Student: I have two sequences in front of me. The target is a DUF4398 domain-containing protein from Ignatzschineria cameli, possibly just one domain of it: MGIALLLIVACSPKDEEYYFKNLDIAADKASSCDQALIKAATINDEKTLLKLKEDQECQAAFNALRKQSQLERDRERAEEERQRAIEQAAREQEISDLKKSISQSLSGKNW
The starting binder is a minibinder of 89 residues: DSSSSSSKTRMFRAFRSKAAKIFEEFRKKAKKNKNDKRKRREIAREAKDLLQELLSELLDNADPDDDNFSEKLALSLFYYFMFRIKQFI

Here is the predicted structure of the unmutated complex.
């Protein structure tokens, strides 16, 4: 009983984890799904549109690419925060250097 | 009522076909510019603007009280195309 049921489950379609580990394959699958959906929408094949909407491999590929895009966007946001922090620190150092220069100049003038 | 329902179905089908064409042209342009991220962002913005304009025209004729399968399918395609456009950036 259990072994036969496990074998059936093992033949399941590719999931999001597979596509996330194989982003090139995910991109190719997503492109195939795009083309099929464009064709079906162009000829108003509603039955095919519904089938594609619920296609588990298309959804898995899209979700893997979405997850990768979210990680890339998060990385970009973190980089922007780091860059702003660097620029702020540089500006603060420039202000500190200017204050020091002014103080030194004023000390000479207070003579 | 029957005449109105047929007209709405034709309108939603036209929307789906036009949206698919916008997305198809987007995919072609994005592919040509795969090495130019700034150009792809511009192409994506143009495609999203066209899709949003098309959706605005659709919603101007929509009846919110009508549980229309063609409308639900058209909206699903709109969200799919918007989602996919973001992934090409």
């Amino acid at each position: 009983m259990g072994i036969a049921l496990l074998l059936i489950v093992a033949c399941s379609p590719k999931d999001e984890e597979y596509y996330f580990k194989n982003l090139d394959i995910a991109a190719d699958k997503a492109s195939s799904c795009d083309q099929a959906l464009i064709k079906a929408a162009t000829i108003n094949d509603e039955k095919t549109l519904l089938k594609l909407k619920e296609d588990q491999e298309c959804q898995a590929a899209f979700n893997a690419l979405r997850k990768q895009s979210q990680l890339e966007r998060d990385r970009e946001r973190a980089e922007e925060e780091r860059q702003r922090a660097i620029e702020q620190a540089a500006r603060e150092q420039e202000i500190s250097d200017l204050k020091k220069s002014i103080s030194q100049s004023l000390s000479g003038k207070n003579w | 009522d029957s005449s109105s329902s047929s007209s709405k179905t034709r309108m939603f089908r036209a929307f789906r076909s036009k949206a698919a064409k916008i997305f198809e042209e987007f995919r072609k342009k994005a592919k040509k510019n795969k090495n130019d991220k700034r150009k792809r962002r511009e192409i994506a913005r143009e495609a999203k603007d066209l899709l949003q304009e098309l959706l605005s025209e659709l919603l101007d004729n929509a009846d919110p009280d009508d549980d229309n399968f063609s409308e639900k399918l058209a909206l699903s395609l709109f969200y799919y195309f918007m989602f996919r456009i973001k992934q090409f950036i």
Where on the target does the binder sit?

Tutor: On a mostly helical surface. The target's Ala30, Leu37, Ile38, Ala41, Leu49, Leu50, Phe62 and Leu65 offer nonpolar patches. Around them lie acidic Asp34, Glu46 and Glu76, basic Lys53, Arg66 and Arg73, and polar residues such as Ser31 and Ser69, with Asn44 in a loop. The binder covers this mainly with its first and third helices. Bear in mind that every structure and every outcome here is computed, not measured, and may be mistaken.

Student: Take binder Arg84, in the third helix. It forms a salt bridge with target Asp34 and packs against Asp34 and Phe62. If the p.Arg84Met mutant were made, would it lose grip on the target?

Tutor: Yes, its predicted grip would loosen, and by a large margin, so the working design keeps Arg84. The model gives no trustworthy placement for this mutant, so I can't list new contacts. A likely reason is that methionine has no charge to pair with Asp34.

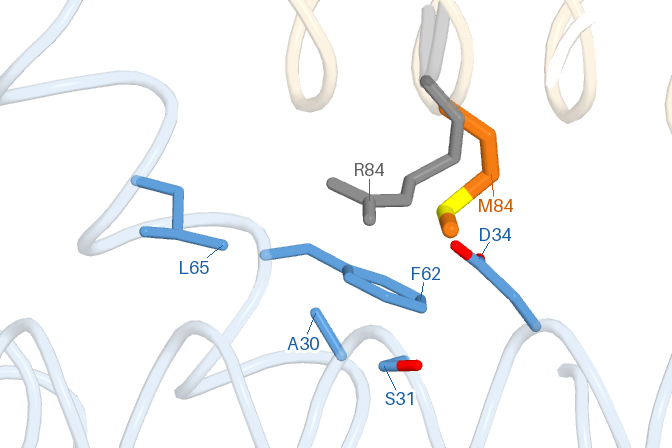
Close-up of p.Arg84Met laid onto the earlier design's pose, with the old side chain gray, the new one orange, and target residues including Asp34 and Phe62 blue. The close-ups each come from a single predicted structure, whose polar contacts are dashed; a bond that most other predictions lack is treated as absent in the text.

Student: Binder Lys48, in the second helix, has no lasting contact with the target. I'm curious whether p.Lys48Leu is predicted to leave the target bound more firmly than the working design does.

Tutor: Yes, more firmly, according to the prediction, and the substitution is carried forward. Yet Leu48 has no lasting target contact either. The one listed change is at binder Gln87, whose backbone now hydrogen-bonds to target Ser69. The contacts don't really explain the gain.

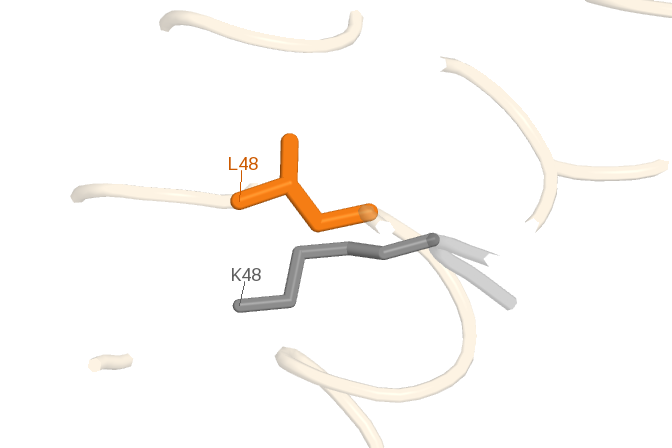
Close-up of p.Lys48Leu, with no target residue near enough to be drawn.

Student: Binder Arg13, in the first helix, packs against target Asn44 and forms a salt bridge with Glu46. Tell me whether p.Arg13Gln affects how the binder is predicted to hold the target.

Tutor: It doesn't appear to; the prediction is about level, and Arg13 stays. Gln13 still packs against Asn44 but loses the salt bridge. Perhaps the loss is bearable because binder Arg16 also pairs with Glu46.

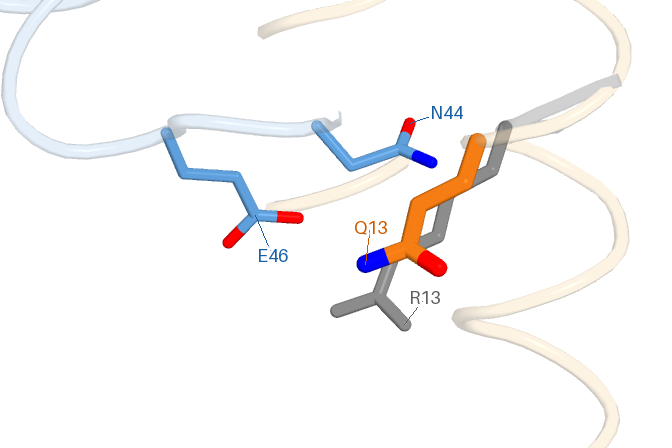
Close-up of p.Arg13Gln with target residues Asn44 and Glu46.

Student: Next is p.Arg41Met + p.Leu77Ile + p.Tyr80Trp. In the second helix, Arg41 forms a salt bridge with target Glu76, though it also lies near the like-charged Arg73. In the third, Leu77 packs on Leu49, while Tyr80 hydrogen-bonds to Asp34's side chain and backbone and packs on Asp34, Leu37 and Phe62. Would this mutant lose its grip?

Tutor: No, its predicted grip stays about the same, and the working design is unchanged. Met41 makes no lasting contact, and Ile77 still packs on Leu49. Trp80 gives up the Asp34 hydrogen bonds but packs on Leu37, Leu52, Lys53 and Phe62, while binder Phe81 now packs on Leu37. Wider nonpolar packing may offset the lost polar contacts, but three changes at once can't be separated.

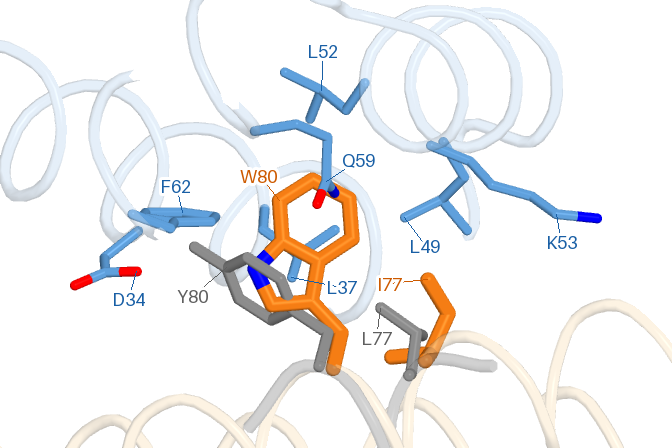
Close-up of p.Tyr80Trp and p.Leu77Ile with target residues including Asp34, Leu37, Leu49 and Phe62.

Student: What about p.Ser17Ile + p.Leu73Met + p.Ile89Gln? Ser17, in the first helix, lightly touches target Ala41 and Thr42. Leu73, in the third, packs on Glu46 and Leu49. Ile89, in the loop at the end, hydrogen-bonds to Arg73 through its backbone. Is the target predicted to be bound more firmly?

Tutor: No, less firmly, so none of the three is kept. Ile17 touches the same two residues just as lightly, and Met73 shifts to Leu49 and Leu50. Gln89 has no lasting contact, and Gln87's backbone hydrogen bond to Ser69 goes too. Losing those two backbone links may contribute, but no single substitution can be blamed.

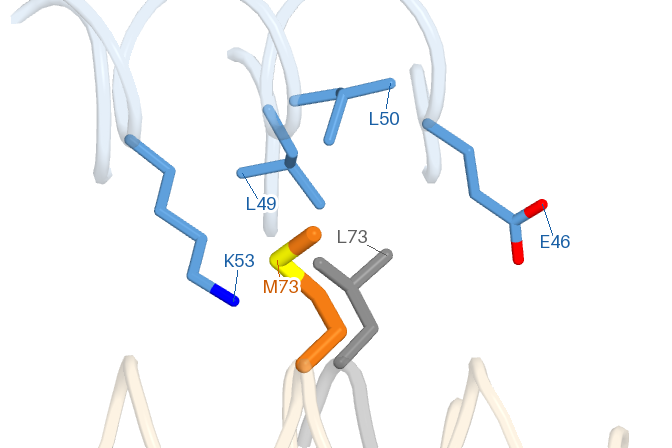
Close-up of p.Leu73Met with target residues Glu46, Leu49, Leu50 and Lys53.

Student: Now p.Glu24Gln + p.Lys37Phe + p.Phe69His. Glu24, in the first helix, packs on target Ile38. Lys37, in the second, forms a salt bridge with Glu76. Phe69, in the third, packs on Glu46 and Leu50. Does this affect the predicted binding?

Tutor: It seems to: binding is predicted to weaken, and the working design stands. Gln24 still packs on Ile38, Phe37 packs on Glu72 instead of pairing with Glu76, and His69 hydrogen-bonds to Glu46. Elsewhere, Arg13 loses its salt bridge with Glu46, Arg16 no longer packs there, Leu77 moves from Leu49 to Ala41, and Tyr80 gains packing on Lys53. The lost charge pairs are a plausible cause, though the three substitutions remain entangled.

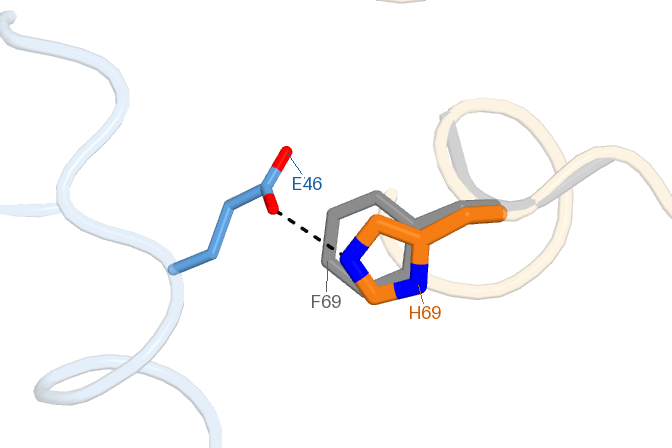
Close-up of p.Phe69His beside target Glu46, with the old binder laid onto the new pose.

Student: Back to Arg84, with its salt bridge to target Asp34 and its packing on Asp34 and Phe62. If the p.Arg84Tyr mutant were made, would its grip suffer?

Tutor: Yes, its predicted grip would loosen greatly, and Arg84 remains. Tyr84 still packs on both residues and hydrogen-bonds to Asp34. There are even new contacts elsewhere: Arg16 packs on Leu49, Ser70 hydrogen-bonds to Glu46, and Gln87's side chain hydrogen-bonds to the backbone of Arg66. Leu77, however, loses Leu49. The likely shortfall is charge, since tyrosine is neutral beside an acid.

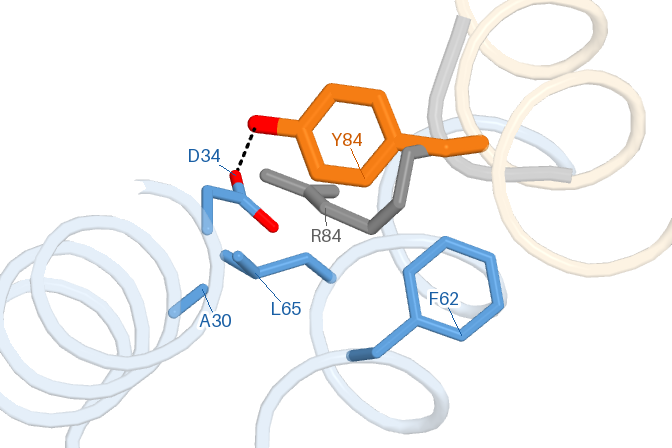
Close-up of p.Arg84Tyr with target residues Ala30, Asp34, Phe62 and Leu65.

Student: Consider p.Arg16Gln + p.Arg41Trp + p.Arg84Ser. In the first helix, Arg16 hydrogen-bonds to target Asn44 and both packs on and pairs with Glu46. Arg41 pairs with Glu76, near Arg73, and Arg84 pairs with Asp34 and packs on Phe62. I'd like to know whether this mutant is predicted to bind more firmly.

Tutor: No, far less firmly, and the working design is untouched. The model can't place this mutant reliably, so its contacts are unknown. Removing three positive charges from a site with several acids may well hurt. Losing Arg84 alone has already looked costly, but this trio doesn't show which substitution matters most.

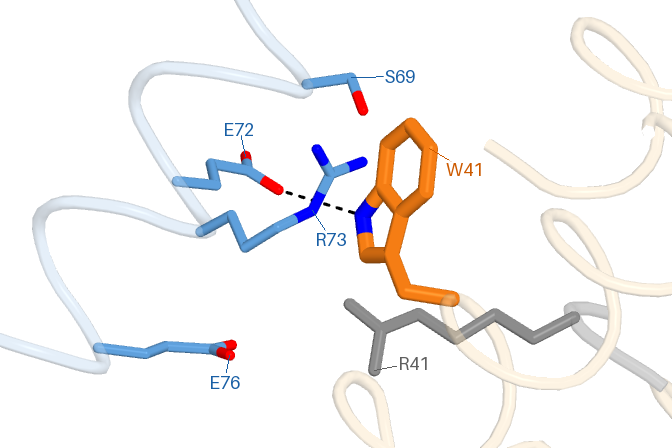
Close-up of p.Arg41Trp with target residues Ser69, Glu72, Arg73 and Glu76.

Student: And p.Arg84Phe? The old residue is the same arginine, paired with target Asp34 and packed on Asp34 and Phe62. Does the change affect the predicted binding?

Tutor: It seems to: binding is predicted to weaken sharply, so Arg84 stays again. Phe84 still packs on Asp34 and Phe62, but the salt bridge is gone. Gln87's side chain gains a hydrogen bond to the backbone of Arg66, while Tyr80 stops packing on Phe62. Packing alone apparently can't replace the positive charge.

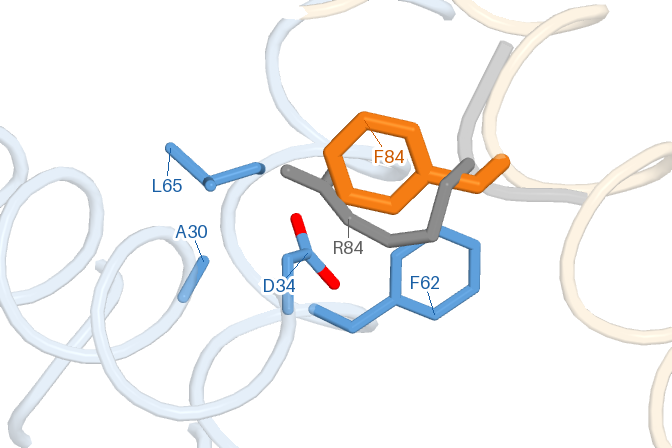
Close-up of p.Arg84Phe with target residues Ala30, Asp34, Phe62 and Leu65.

Student: Next, p.Arg16Gln + p.Phe83Gly + p.Gln87Asp. Arg16 hydrogen-bonds to target Asn44 and packs on and pairs with Glu46. In the third helix, Phe83 packs on Phe62 and Arg66. Gln87 packs on Arg66, its side chain hydrogen-bonds to Phe62's backbone, and its own backbone bonds to Ser69. Would this mutant lose grip?

Tutor: No, its predicted grip would tighten, and all three substitutions join the working design. Gln16 hydrogen-bonds to both Asn44 and Glu46. Gly83 only grazes Arg66, while Asp87 packs on Arg66 and forms a salt bridge with it, giving up Gln87's two hydrogen bonds. Arg13 gains a backbone hydrogen bond to Asn44 and packing on Glu46, and Ser17's side chain bonds to the backbone of Ala41. Asp87's charge suits Arg66, but the gain belongs to the trio as a whole.

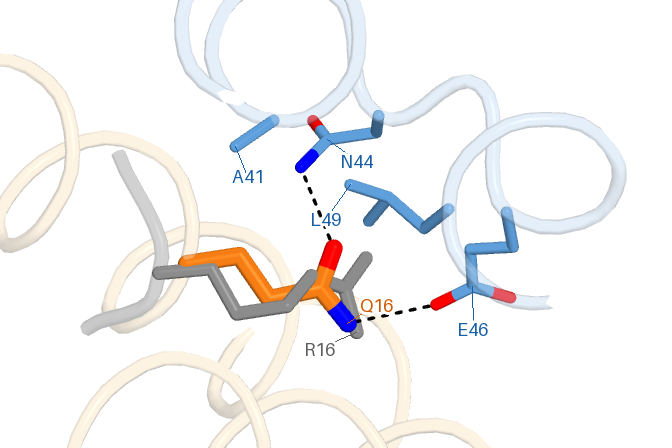
Close-up of p.Arg16Gln with target residues Ala41, Asn44, Glu46 and Leu49.

Student: Binder Arg27, in the first helix, hydrogen-bonds to target Ser31 and both packs on and pairs with Asp34. Is p.Arg27Leu predicted to hold the target more firmly than the working design?

Tutor: No, just about as firmly, so Arg27 stays. Leu27 only brushes Asp34, Gln35 and Ile38. Perhaps the lost charge pair matters little here because Arg84 also pairs with Asp34.

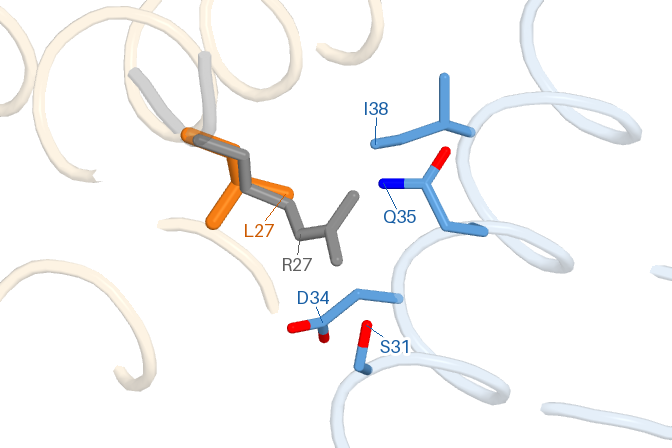
Close-up of p.Arg27Leu with target residues Ser31, Asp34, Gln35 and Ile38.

Student: How about p.Arg13His + p.Ser70Tyr + p.Asp87Lys? Arg13 pairs with target Glu46, packs on Asn44 and Glu46, and bonds to Asn44 through its backbone. Ser70, in the third helix, hydrogen-bonds to Glu46. Asp87 packs on and pairs with Arg66. Is there a predicted effect?

Tutor: There seems to be: binding is predicted to weaken, and the trio is dropped. His13 keeps only its packing on Asn44. Tyr70 keeps the Glu46 hydrogen bond and adds packing. Lys87 packs on Leu65, with a backbone hydrogen bond to Ser69. Nearby, Gln16 trades its Glu46 bond for packing on Ala41 and a bond to that residue's backbone, and Ser17 loses its bonds to Asn44 and Ala41's backbone. Lysine can't pair with like-charged Arg66, a possible cause, though not an isolated one.

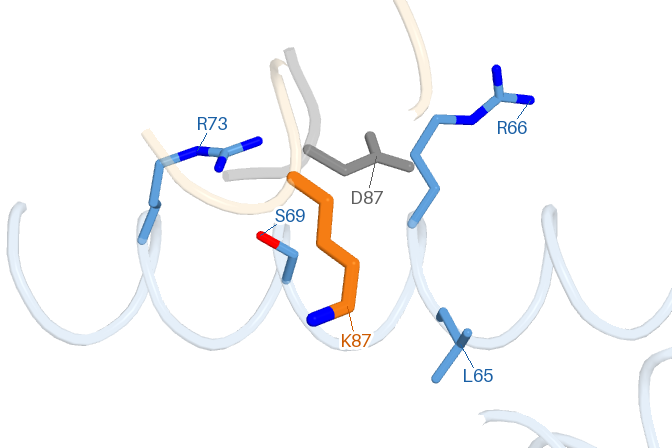
Close-up of p.Asp87Lys with target residues Leu65, Arg66, Ser69 and Arg73.

Student: Binder Lys37, in the second helix, forms a salt bridge with target Glu76. If the p.Lys37Tyr mutant were made, would it lose grip?

Tutor: Yes, its predicted grip would loosen, so Lys37 is retained. Tyr37 only grazes Glu76, and Leu77 stops packing on Ala41. The likely reason is that neutral tyrosine can't form the salt bridge.

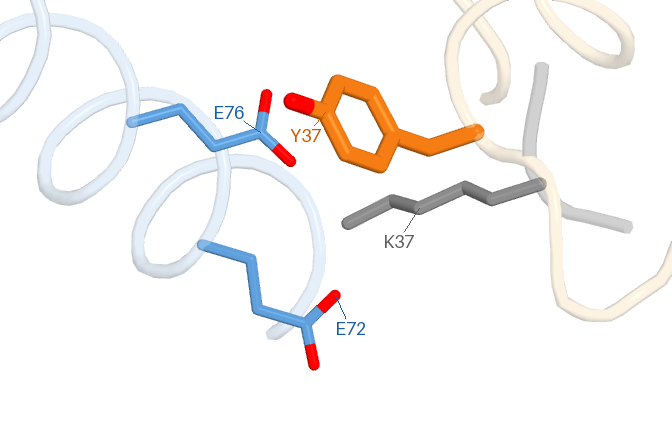
Close-up of p.Lys37Tyr with target residues Glu72 and Glu76.

Student: Phe69 now packs on target Leu50. I wonder whether p.Phe69Leu is predicted to give a firmer hold.

Tutor: No, about the same hold, and Phe69 stays. Leu69 lightly touches Glu46 instead, while Phe81 gains packing on Leu37. That new packing may make up for what is lost at Leu50.

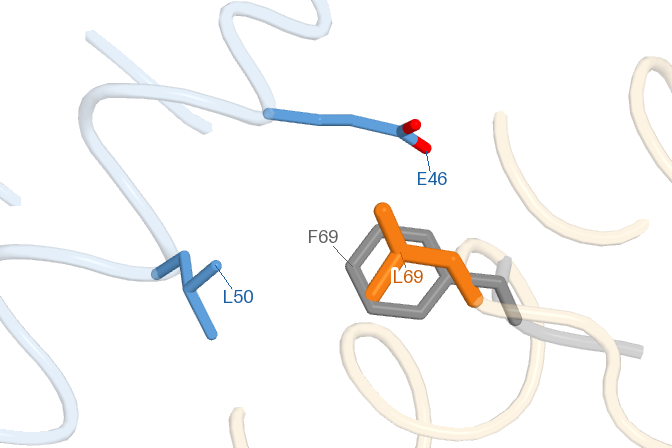
Close-up of p.Phe69Leu with target residues Glu46 and Leu50.

Student: Leu77 packs on target Ala41 and Leu49. Does p.Leu77Val affect the predicted binding?

Tutor: It doesn't appear to, and the working design is unchanged. The smaller Val77 keeps Leu49 but loses Ala41. Gln16 swaps its Glu46 hydrogen bond for Ala41, packing there and bonding to its backbone. Arg13 loses its backbone bond to Asn44 and its packing on Glu46, and Phe81 packs on Leu37. Gains and losses may roughly cancel.

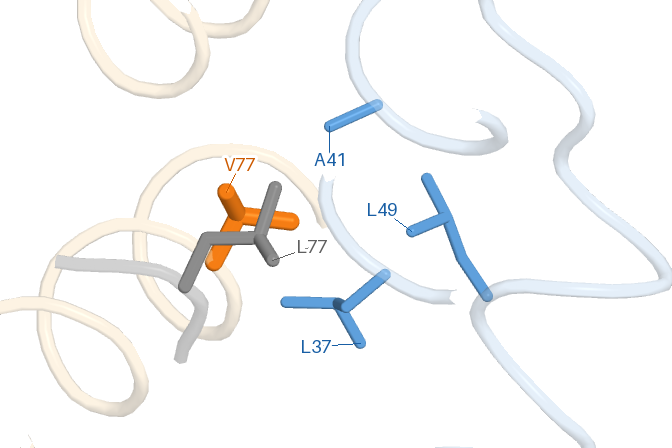
Close-up of p.Leu77Val with target residues Leu37, Ala41 and Leu49.

Student: Then p.Arg13Lys + p.Arg27Thr + p.Ser76Ala. Arg13 pairs with target Glu46, packs on it and Asn44, and bonds to Asn44 through its backbone. Arg27 bonds to Ser31 and pairs with Asp34. Ser76, in the third helix, packs on Lys53. Would this mutant lose grip?

Tutor: No, its predicted grip stays about the same, and none of the three is adopted. Lys13 keeps its Asn44 contacts but not those with Glu46. Thr27 only brushes Gln35 and Ile38, and Ala76 still packs on Lys53. Phe81 gains Leu37 as Phe69 loses Leu50. Asp34 and Glu46 both keep other polar partners on the binder, which may cushion the losses.

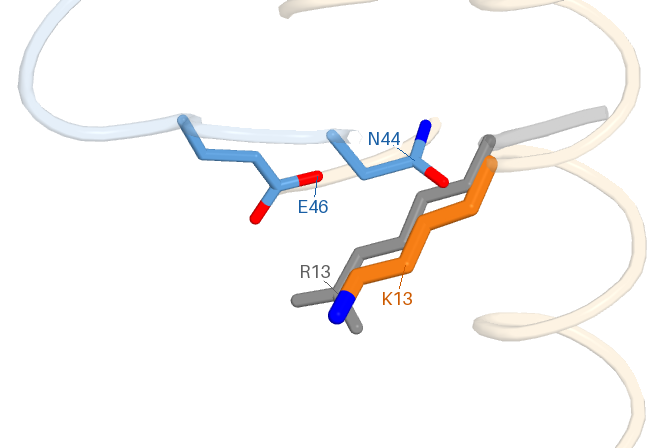
Close-up of p.Arg13Lys with target residues Asn44 and Glu46.

Student: Binder Phe23, in the first helix, packs on target Asp34 and Ile38. Is p.Phe23Tyr predicted to bind more firmly?

Tutor: No, about as firmly, so Phe23 stays. Tyr23 keeps both packing contacts and adds a hydrogen bond to Asp34. That acid is already well supplied with partners, which may be why the extra bond changes little.

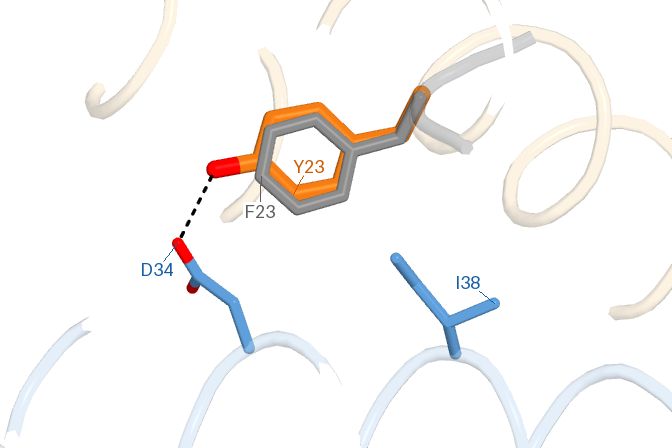
Close-up of p.Phe23Tyr with target residues Asp34 and Ile38.

Student: Phe69 again, packed on target Leu50. Does p.Phe69Asn affect the predicted binding?

Tutor: It doesn't appear to, and Phe69 is kept. Asn69 has no lasting target contact, so the Leu50 packing probably contributes little.

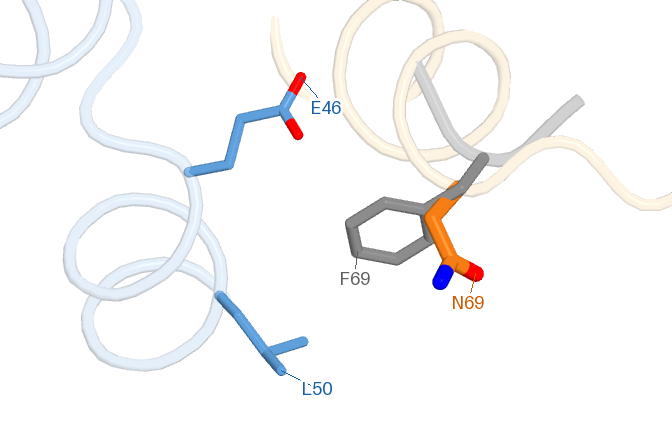
Close-up of p.Phe69Asn with target residues Glu46 and Leu50.

Student: So which design comes out best overall?

Tutor: The one carrying p.Arg16Gln + p.Lys48Leu + p.Phe83Gly + p.Gln87Asp, predicted to bind far better than the start, with a confidently modelled interface. Its sequence: DSSSSSSKTRMFRAFQSKAAKIFEEFRKKAKKNKNDKRKRREIAREALDLLQELLSELLDNADPDDDNFSEKLALSLFYYFMGRIKDFI

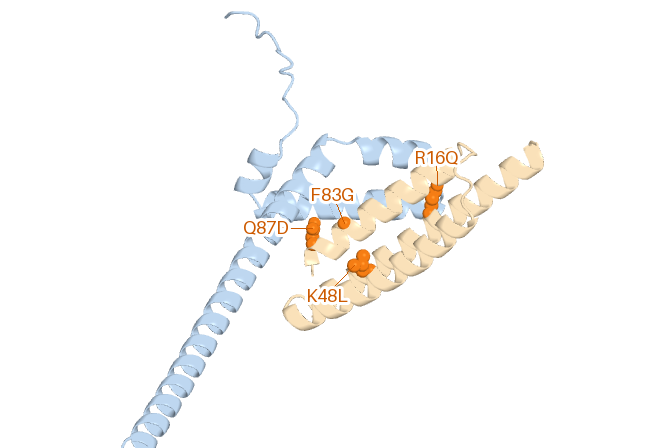
The whole complex, with the target pale blue, the binder pale orange, and the side chains that differ from the start shown as orange spheres.

Student: What does this target want from a binder, then?

Tutor: Above all, the predictions favor arginine at binder position 84, paired with target Asp34 and packed on Phe62. Methionine, tyrosine and phenylalanine each cost a great deal there on their own, so avoid neutral replacements even when they pack well. They also favor lysine at 37, facing Glu76: tyrosine alone weakens the predicted binding, and phenylalanine appears in a weaker trio.

At 87, an acid facing Arg66 looks promising and lysine looks unwise, but both were seen only in combinations. Glutamine at 16 can serve Asn44 and Glu46 together. It belongs to the best design but also to a poor trio that lost Arg84, so its own worth is unsettled. Leucine at 48 helps for reasons the contacts don't show.

Other positions look forgiving. Position 27 accepts leucine, 13 accepts glutamine, and 23 accepts either phenylalanine or tyrosine. Position 77 needs only a nonpolar side chain, as far as was tried, and 69 tolerates leucine or asparagine. The broader lesson is to protect the charge pairs at 84 and 37 first, and not to assume that every added contact brings a stronger predicted hold.